Scientist: A glutamate on a helix of the target, S-adenosylmethionine decarboxylase proenzyme from the Microgenomates group, is met by both CDR1 and CDR3 of our nanobody.

The target sequence is: MKGFGLHLTLDGYGDRQDLLADSKLVREVLNSLPNLLQMRKILEPKVLWYDGGEKPEDRGVSGFVMIAESHIAIHTFSQKNFLTADIYSCKWFDAEKAIVYFKKAFGLKKIETEISQRGLQFPRT

The starting nanobody is: QVQLQESGGGLVQAGGSLRLSCAASGTIFSRHSTGWYRQAPGKERELVASIFSDGYTLYADSVKGRFTISRDNAKNTVYLQMNSLKPEDTAVYYCAVLVLNYGRTSKATEYWGQGTQVTVSS

Predicted starting complex, target first:
């Protein structure tokens, strides 16, 4: 890895609104995915249902977990058949495995992803 | 260019077995994630099983314990062994490979085969 960290961003589309609205599923993913990617959690996942407030169409689940190397975050918009997520780590991780895990967990039909290396001027003497 | 070719589909009685094969035109399976997907009539395509470069596997709950994904790098082939088949397993089965390039910035690319029909009669 050339930079300081590897950043996976993922935007997923699928019609399993029951899964996208499932706070227990989001917590389960945040508990399991770090181990799958050989990352160590340093806090328990924090997961919140958001009812959308004045915009009920924005309802969904938001959650994150802190890992020793950075974080994993998930935000769902169940009425919009959409989730957005990211994984940032200062250690290399298998992003293909992460992408497939998200697809399976939420029944996603279509995914947009980007992988970037960040901190390219980080000193690695 | 990745080209994927599925084979091994057919008609089988419930309780029977089939082995699907997915051949690639290169050494792609050892470096990238490969999956089997299926699409039944009137339903959306769904993930059945995946195998990753390190050999780790994932399965849909509906096939866990009955299906096994495997890889033969010497033959550039990924397999799906399907045992204890049920009428609900009837679908077109697709092989797909997810390719990421860990460059400065890149997007995932999916390569798909043409599919092979599996029909399970009661």
């Amino acid at each position: 890895m050339k930079g300081f960290g590897l950043h996976l961003t993922l935007d997923g589309y699928g019609d399993r609104q029951d899964l996208l609205a499932d706070s227990k599923l989001v917590r389960e993913v945040l508990n399991s995915l770090p181990n799958l990617l050989q990352m160590r959690k340093i806090l328990e996942p924090k997961v919140l249902w958001y009812d959308g407030g004045e915009k009920p169409e924005d309802r969904g689940v938001s959650g994150f977990v802190m890992i020793a190397e950075s974080h994993i975050a998930i935000h769902t918009f169940s009425q919009k058949n959409f989730l957005t997520a990211d994984i940032y780590s200062c250690k290399w991780f298998d992003a293909e495995k992460a992408i497939v895990y998200f697809k399976k967990a939420f029944g996603l039909k279509k995914i947009e992803t980007e992988i970037s290396q960040r901190g390219l001027q980080f000193p690695r003497t | 260019q990745v080209q994927l070719q599925e084979s091994g589909g057919g008609l089988v009685q419930a309780g029977g077995s089939l082995r699907l094969s997915c051949a690639a035109s290169g050494t792609i399976f050892s470096r990238h994630s490969t999956g089997w997907y299926r699409q039944a009539p009137g339903k959306e395509r769904e993930l059945v099983a995946s195998i990753f470069s390190d050999g780790y596997t994932l399965y849909a709950d509906s096939v866990k314990g009955r299906f096994t994904i495997s890889r033969d790098n010497a033959k550039n082939t990924v397999y799906l062994q399907m045992n204890s088949l049920k009428p609900e397993d009837t679908a077109v089965y697709y092989c797909a490979v997810l390719v990421l390039n860990y460059g400065r910035t890149s997007k995932a690319t999916e390569y798909w085969g043409q599919g092979t029909q599996v029909t399970v009669s009661s």

Numbering is sequential along each chain. How does the nanobody sit?

Colleague: It covers the helix carrying that glutamate, E96, while CDR3 runs along the target strand from T113 to Q117. All structures and outcomes here come from a prediction model, and real binding may differ.

Scientist: What does the nanobody replacement E110A, in CDR3, do?

Colleague: It is predicted to be neutral. Alanine gives up the salt bridge to target K103, so that pairing appears dispensable. The starting design remains the running best.

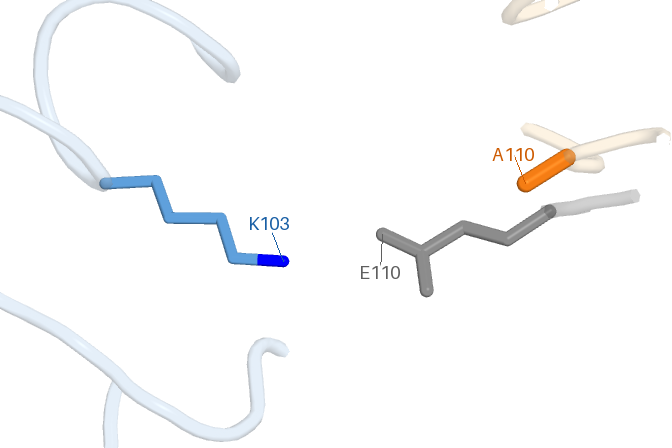
E110A beside target K103, with the old side chain gray, the new one orange and the target blue. Here and below, any dashes link polar atoms that lie close in one sampled model; the discussion ignores those that don't recur across predictions.

Scientist: And E110N?

Colleague: That ranks worse and is dropped. Asparagine also loses the bridge to target K103 and finds no steady partner. The contacts don't explain why it fares worse than alanine.

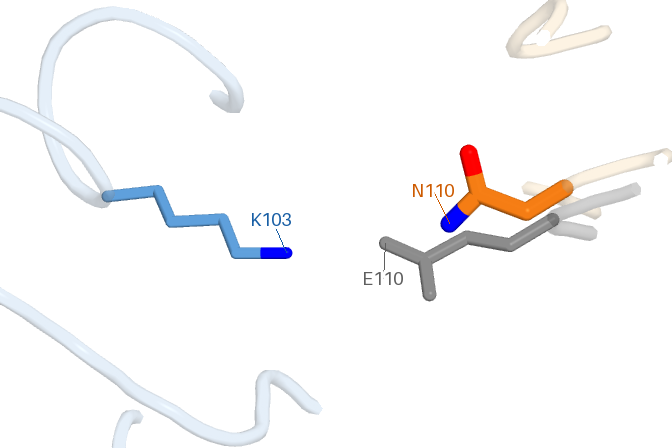
E110N beside target K103.

Scientist: What about D54Q, in CDR2?

Colleague: It ranks lower, so D54 stays. The aspartate pairs with target K97, though it lies near the like-charged D94. Glutamine keeps no steady contact, and nanobody S33 loses its hydrogen bond to target E96. The salt bridge seems worth the nearby repulsion.

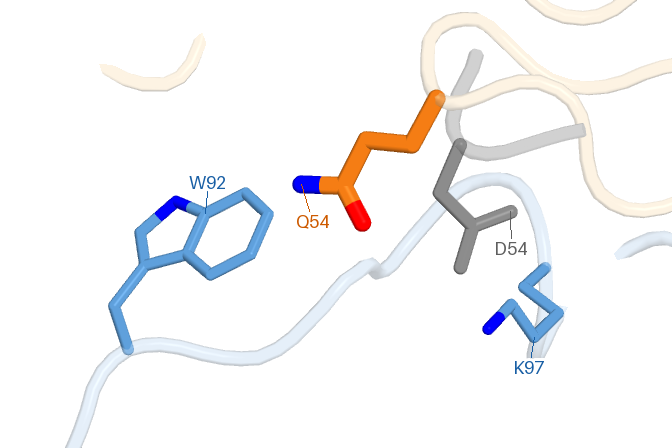
D54Q with target W92 and K97.

Scientist: How does S33V fare, in CDR1?

Colleague: It is predicted to be strongly deleterious and is discarded. Serine lies against target E96, with a hydrogen bond involving backbone. With valine, the model cannot place the nanobody reliably. A branched, nonpolar side chain may crowd this polar spot.

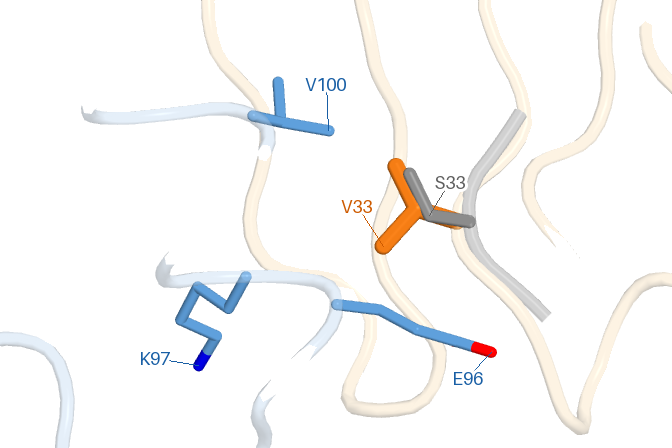
S33V with target E96, K97 and V100.

Scientist: And R104N, in CDR3?

Colleague: It ranks about the same and is not adopted. Arginine rests against target L120 and makes a backbone hydrogen bond with Q117, whereas asparagine only grazes I115. Those arginine contacts apparently add little overall.

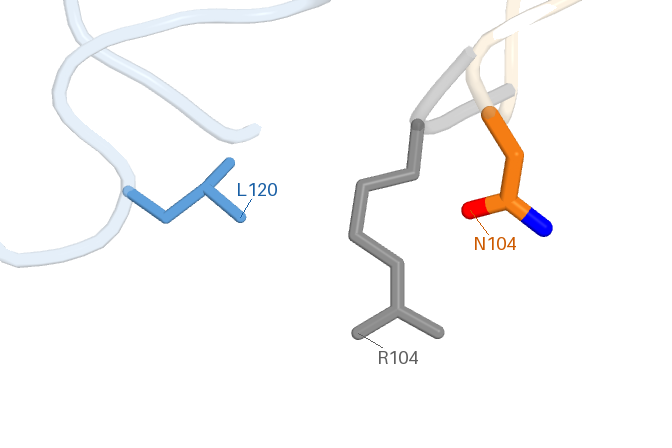
R104N near target L120.

Scientist: What happens with Y102W and E110L together?

Colleague: The variant ranks far worse, and neither is kept. Tyrosine nestles among target L6, W92, A95 and I115, while E110 pairs with K103. The variant has no dependable binding mode. Tryptophan may be too large for that pocket, but its effect cannot be separated from leucine's.

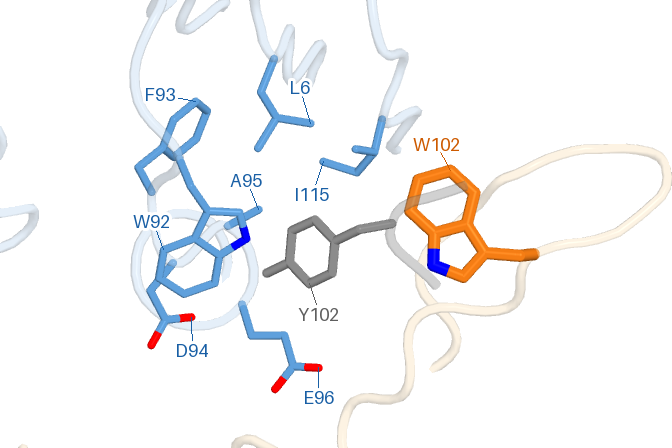
Y102W, laid onto the earlier design's pose, with target L6, W92, A95 and I115.

Scientist: What about R104G?

Colleague: It is predicted to be beneficial and becomes the running best. Glycine gives up arginine's contacts and only brushes target I115, S116 and Q117, but neighbouring nanobody T105 gains contact with S116. Since asparagine brought no gain, glycine's backbone freedom may be what helps the loop settle.

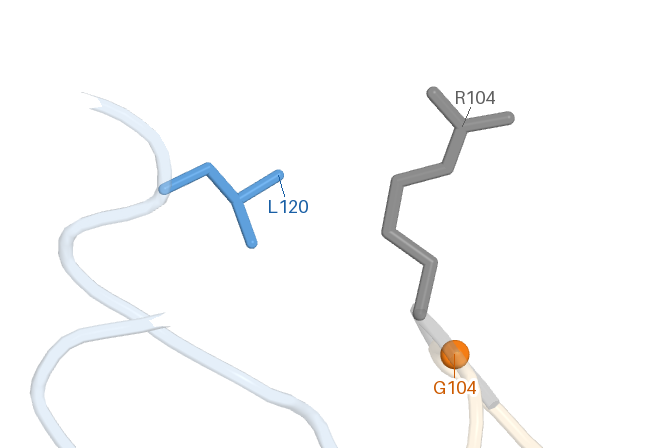
R104G near target L120.

Scientist: On that background, how does Y102F do?

Colleague: It ranks much lower, so tyrosine stays. Phenylalanine still touches target L6, I115 and Q117, but loses the hydrogen bonds to A95's backbone and to Q117, along with packing against W92 and A95. Only a hydroxyl is removed, which suggests that it anchors the ring in the pocket.

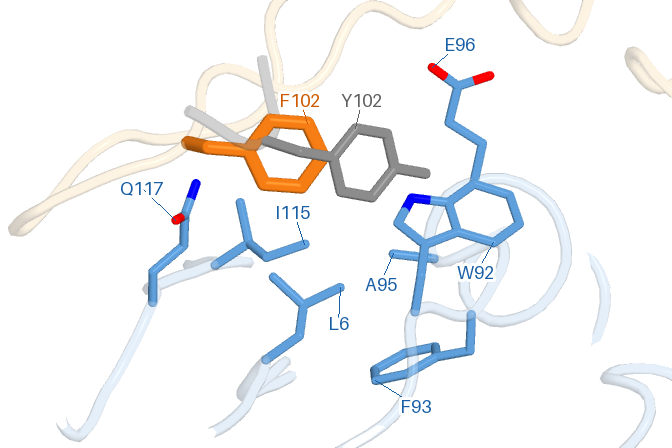
Y102F with target L6, W92, A95, I115 and Q117.

Scientist: And F52L, in CDR2?

Colleague: That is predicted to be highly deleterious and is set aside. Phenylalanine lies against target K97 and V100, and with leucine the docking becomes uncertain. A broad, flat ring probably covers this stretch of helix better.

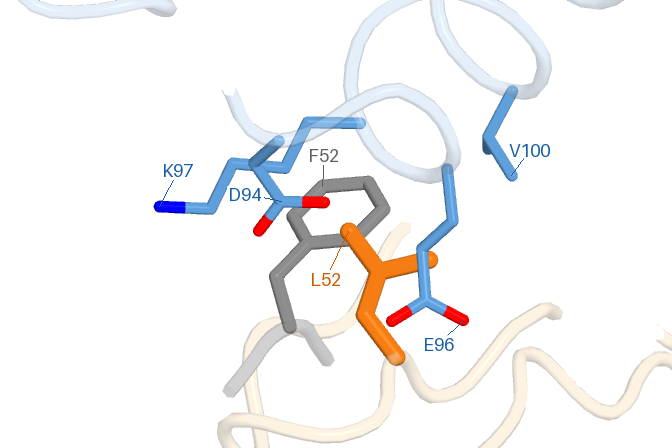
F52L with target E96, K97 and V100.

Scientist: What does S33K with L100Y give?

Colleague: A variant that ranks far lower and goes no further. Both original residues contact target E96, and L100, in CDR3, also reaches A95 and I115. No trustworthy complex emerges. Lysine could in principle pair with glutamate, but both replacements add bulk, and either could be responsible.

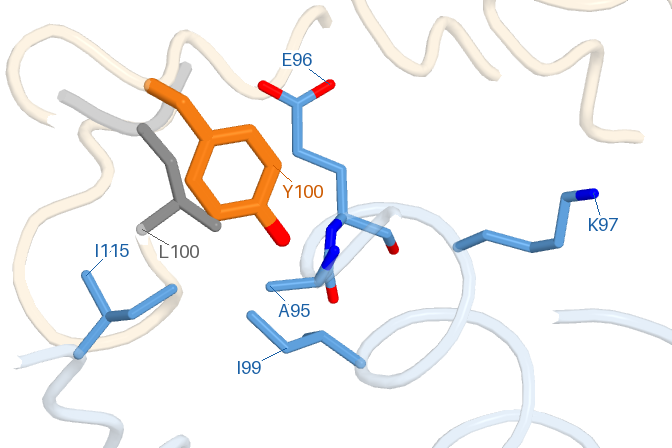
L100Y, laid onto the earlier design's pose, with target A95, E96, I99 and I115.

Scientist: And S33F with F52L?

Colleague: This ranks much worse and is also dropped. It alters the residues facing target E96, K97 and V100, leaving the nanobody's placement unresolved. F52L does that alone, so we learn only that phenylalanine at 33 doesn't rescue it.

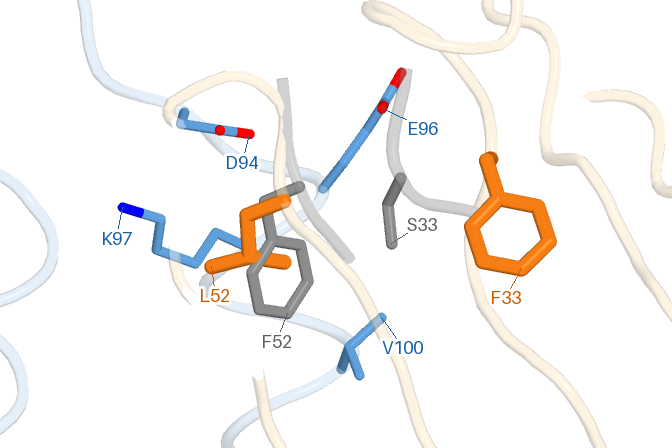
F52L and S33F, laid onto the earlier design's pose, with target E96, K97 and V100.

Scientist: How about F52Y?

Colleague: It is predicted to be strongly deleterious, so F52 stays. The fit against target K97 and V100 gives way to an uncertain arrangement. Tyrosine keeps the ring, but its hydroxyl may have no room. Together with leucine, this suggests a need for phenylalanine's particular shape.

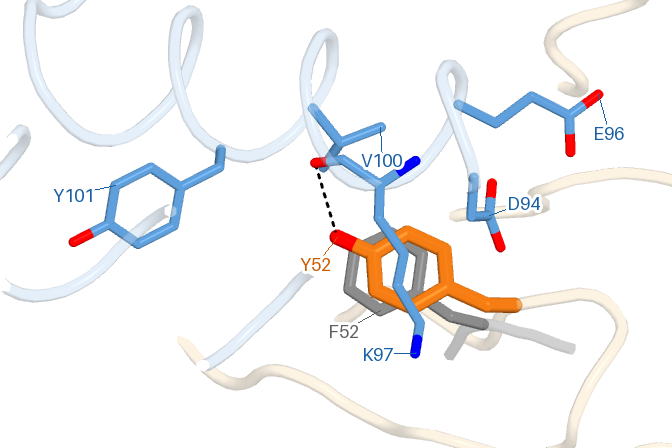
F52Y with target K97, V100 and Y101.

Scientist: What does T105R do, in CDR3?

Colleague: It is predicted to be neutral, leaving the running best unchanged. Arginine keeps threonine's contacts with target E114 and S116 and adds a salt bridge to E114. The cost of ordering a long side chain and shedding its water may offset that attraction.

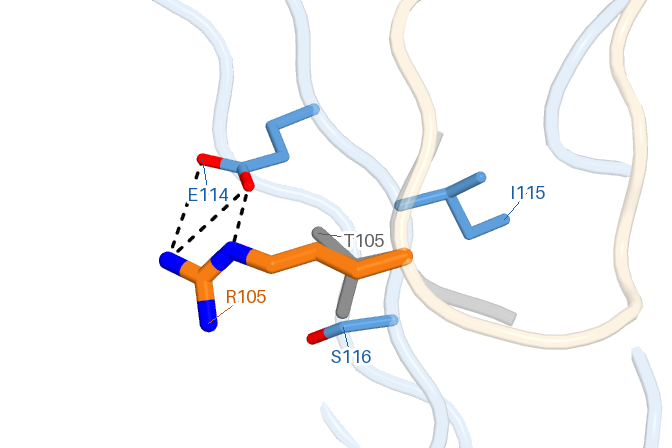
T105R with target E114, I115 and S116.

Scientist: And L100T?

Colleague: It ranks higher and joins R104G in the running best. Threonine loses leucine's contact with target A95, but still touches E96 and I115 and keeps the hydrogen bond to E96 involving backbone. A smaller, polar residue plausibly suits the charged neighbour better.

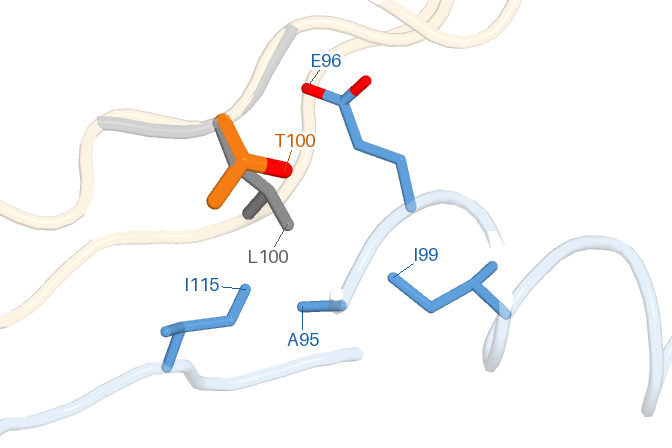
L100T with target A95, E96 and I115.

Scientist: What about L98V with E110D, both in CDR3?

Colleague: The pair ranks worse and is not carried forward. Valine still touches target E96 but no longer reaches I99. Aspartate keeps the bridge to target K103, while nanobody framework residue Y37 loses its hydrogen bond to that lysine. Either shortened side chain could account for the decline.

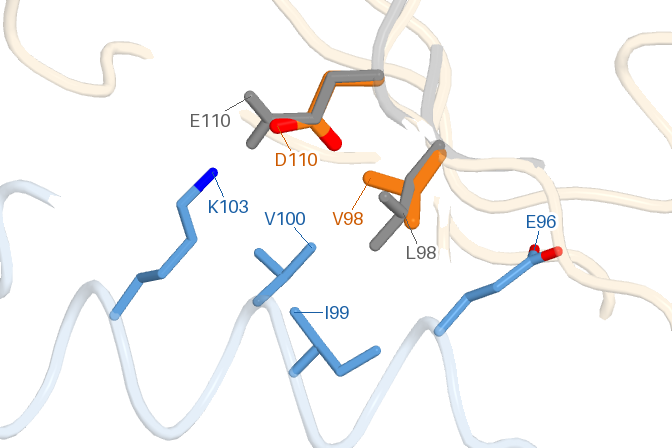
L98V and E110D with target E96, I99 and K103.

Scientist: And S53R, in CDR2, with T105R?

Colleague: Together they are predicted to be beneficial, and both are kept. Nanobody S53 hardly reaches target D94, whereas arginine lies against W92, an aromatic surface that suits its flat, charged tip. R105 again bridges to target E114, and the bond from nanobody Y37 to target K103 is lost. T105R was neutral earlier, which points toward S53R, but that was before L100T, and S53R is never tested alone.

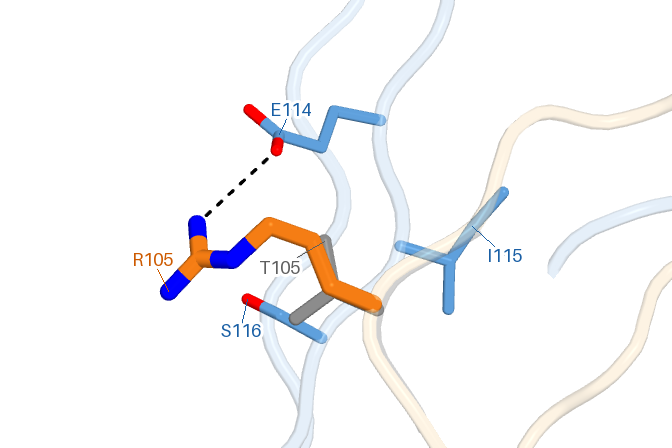
T105R with target E114, I115 and S116.

Scientist: Which design is best overall?

Colleague: The one carrying S53R, L100T, R104G and T105R. It ranks far better than the start, and its predicted interface is confident, with T100 making a further hydrogen bond to target E96.

Its sequence is: QVQLQESGGGLVQAGGSLRLSCAASGTIFSRHSTGWYRQAPGKERELVASIFRDGYTLYADSVKGRFTISRDNAKNTVYLQMNSLKPEDTAVYYCAVLVTNYGGRSKATEYWGQGTQVTVSS

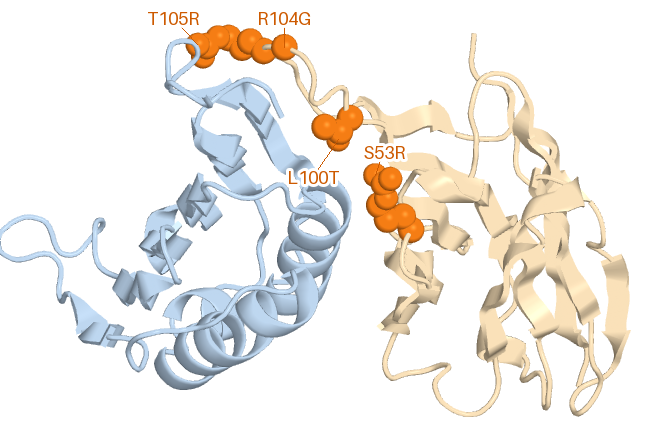
The final complex, with the target pale blue, the nanobody pale orange and the side chains that differ from the start as orange spheres.

Scientist: So what does this target want from a binder?

Colleague: The predictions favor small, polar residues around target E96, namely nanobody S33 and T100. They favor phenylalanine at 52 against target K97 and V100, aspartate at 54 to pair with K97, and tyrosine at 102 to bond with A95's backbone. Along the target strand, they favor glycine at 104, with nanobody S106 and A108 supplying backbone hydrogen bonds. Arginines at 53 and 105, facing target W92 and E114, are favored as a pair.

They argue against bulk at 33, leucine or tyrosine at 52, removing the hydroxyl at 102, asparagine at 110, and shortening 98 and 110 together. Salt bridges need judging individually, since neither removing the one to target K103 with alanine nor adding one to E114 alone changes the ranking appreciably.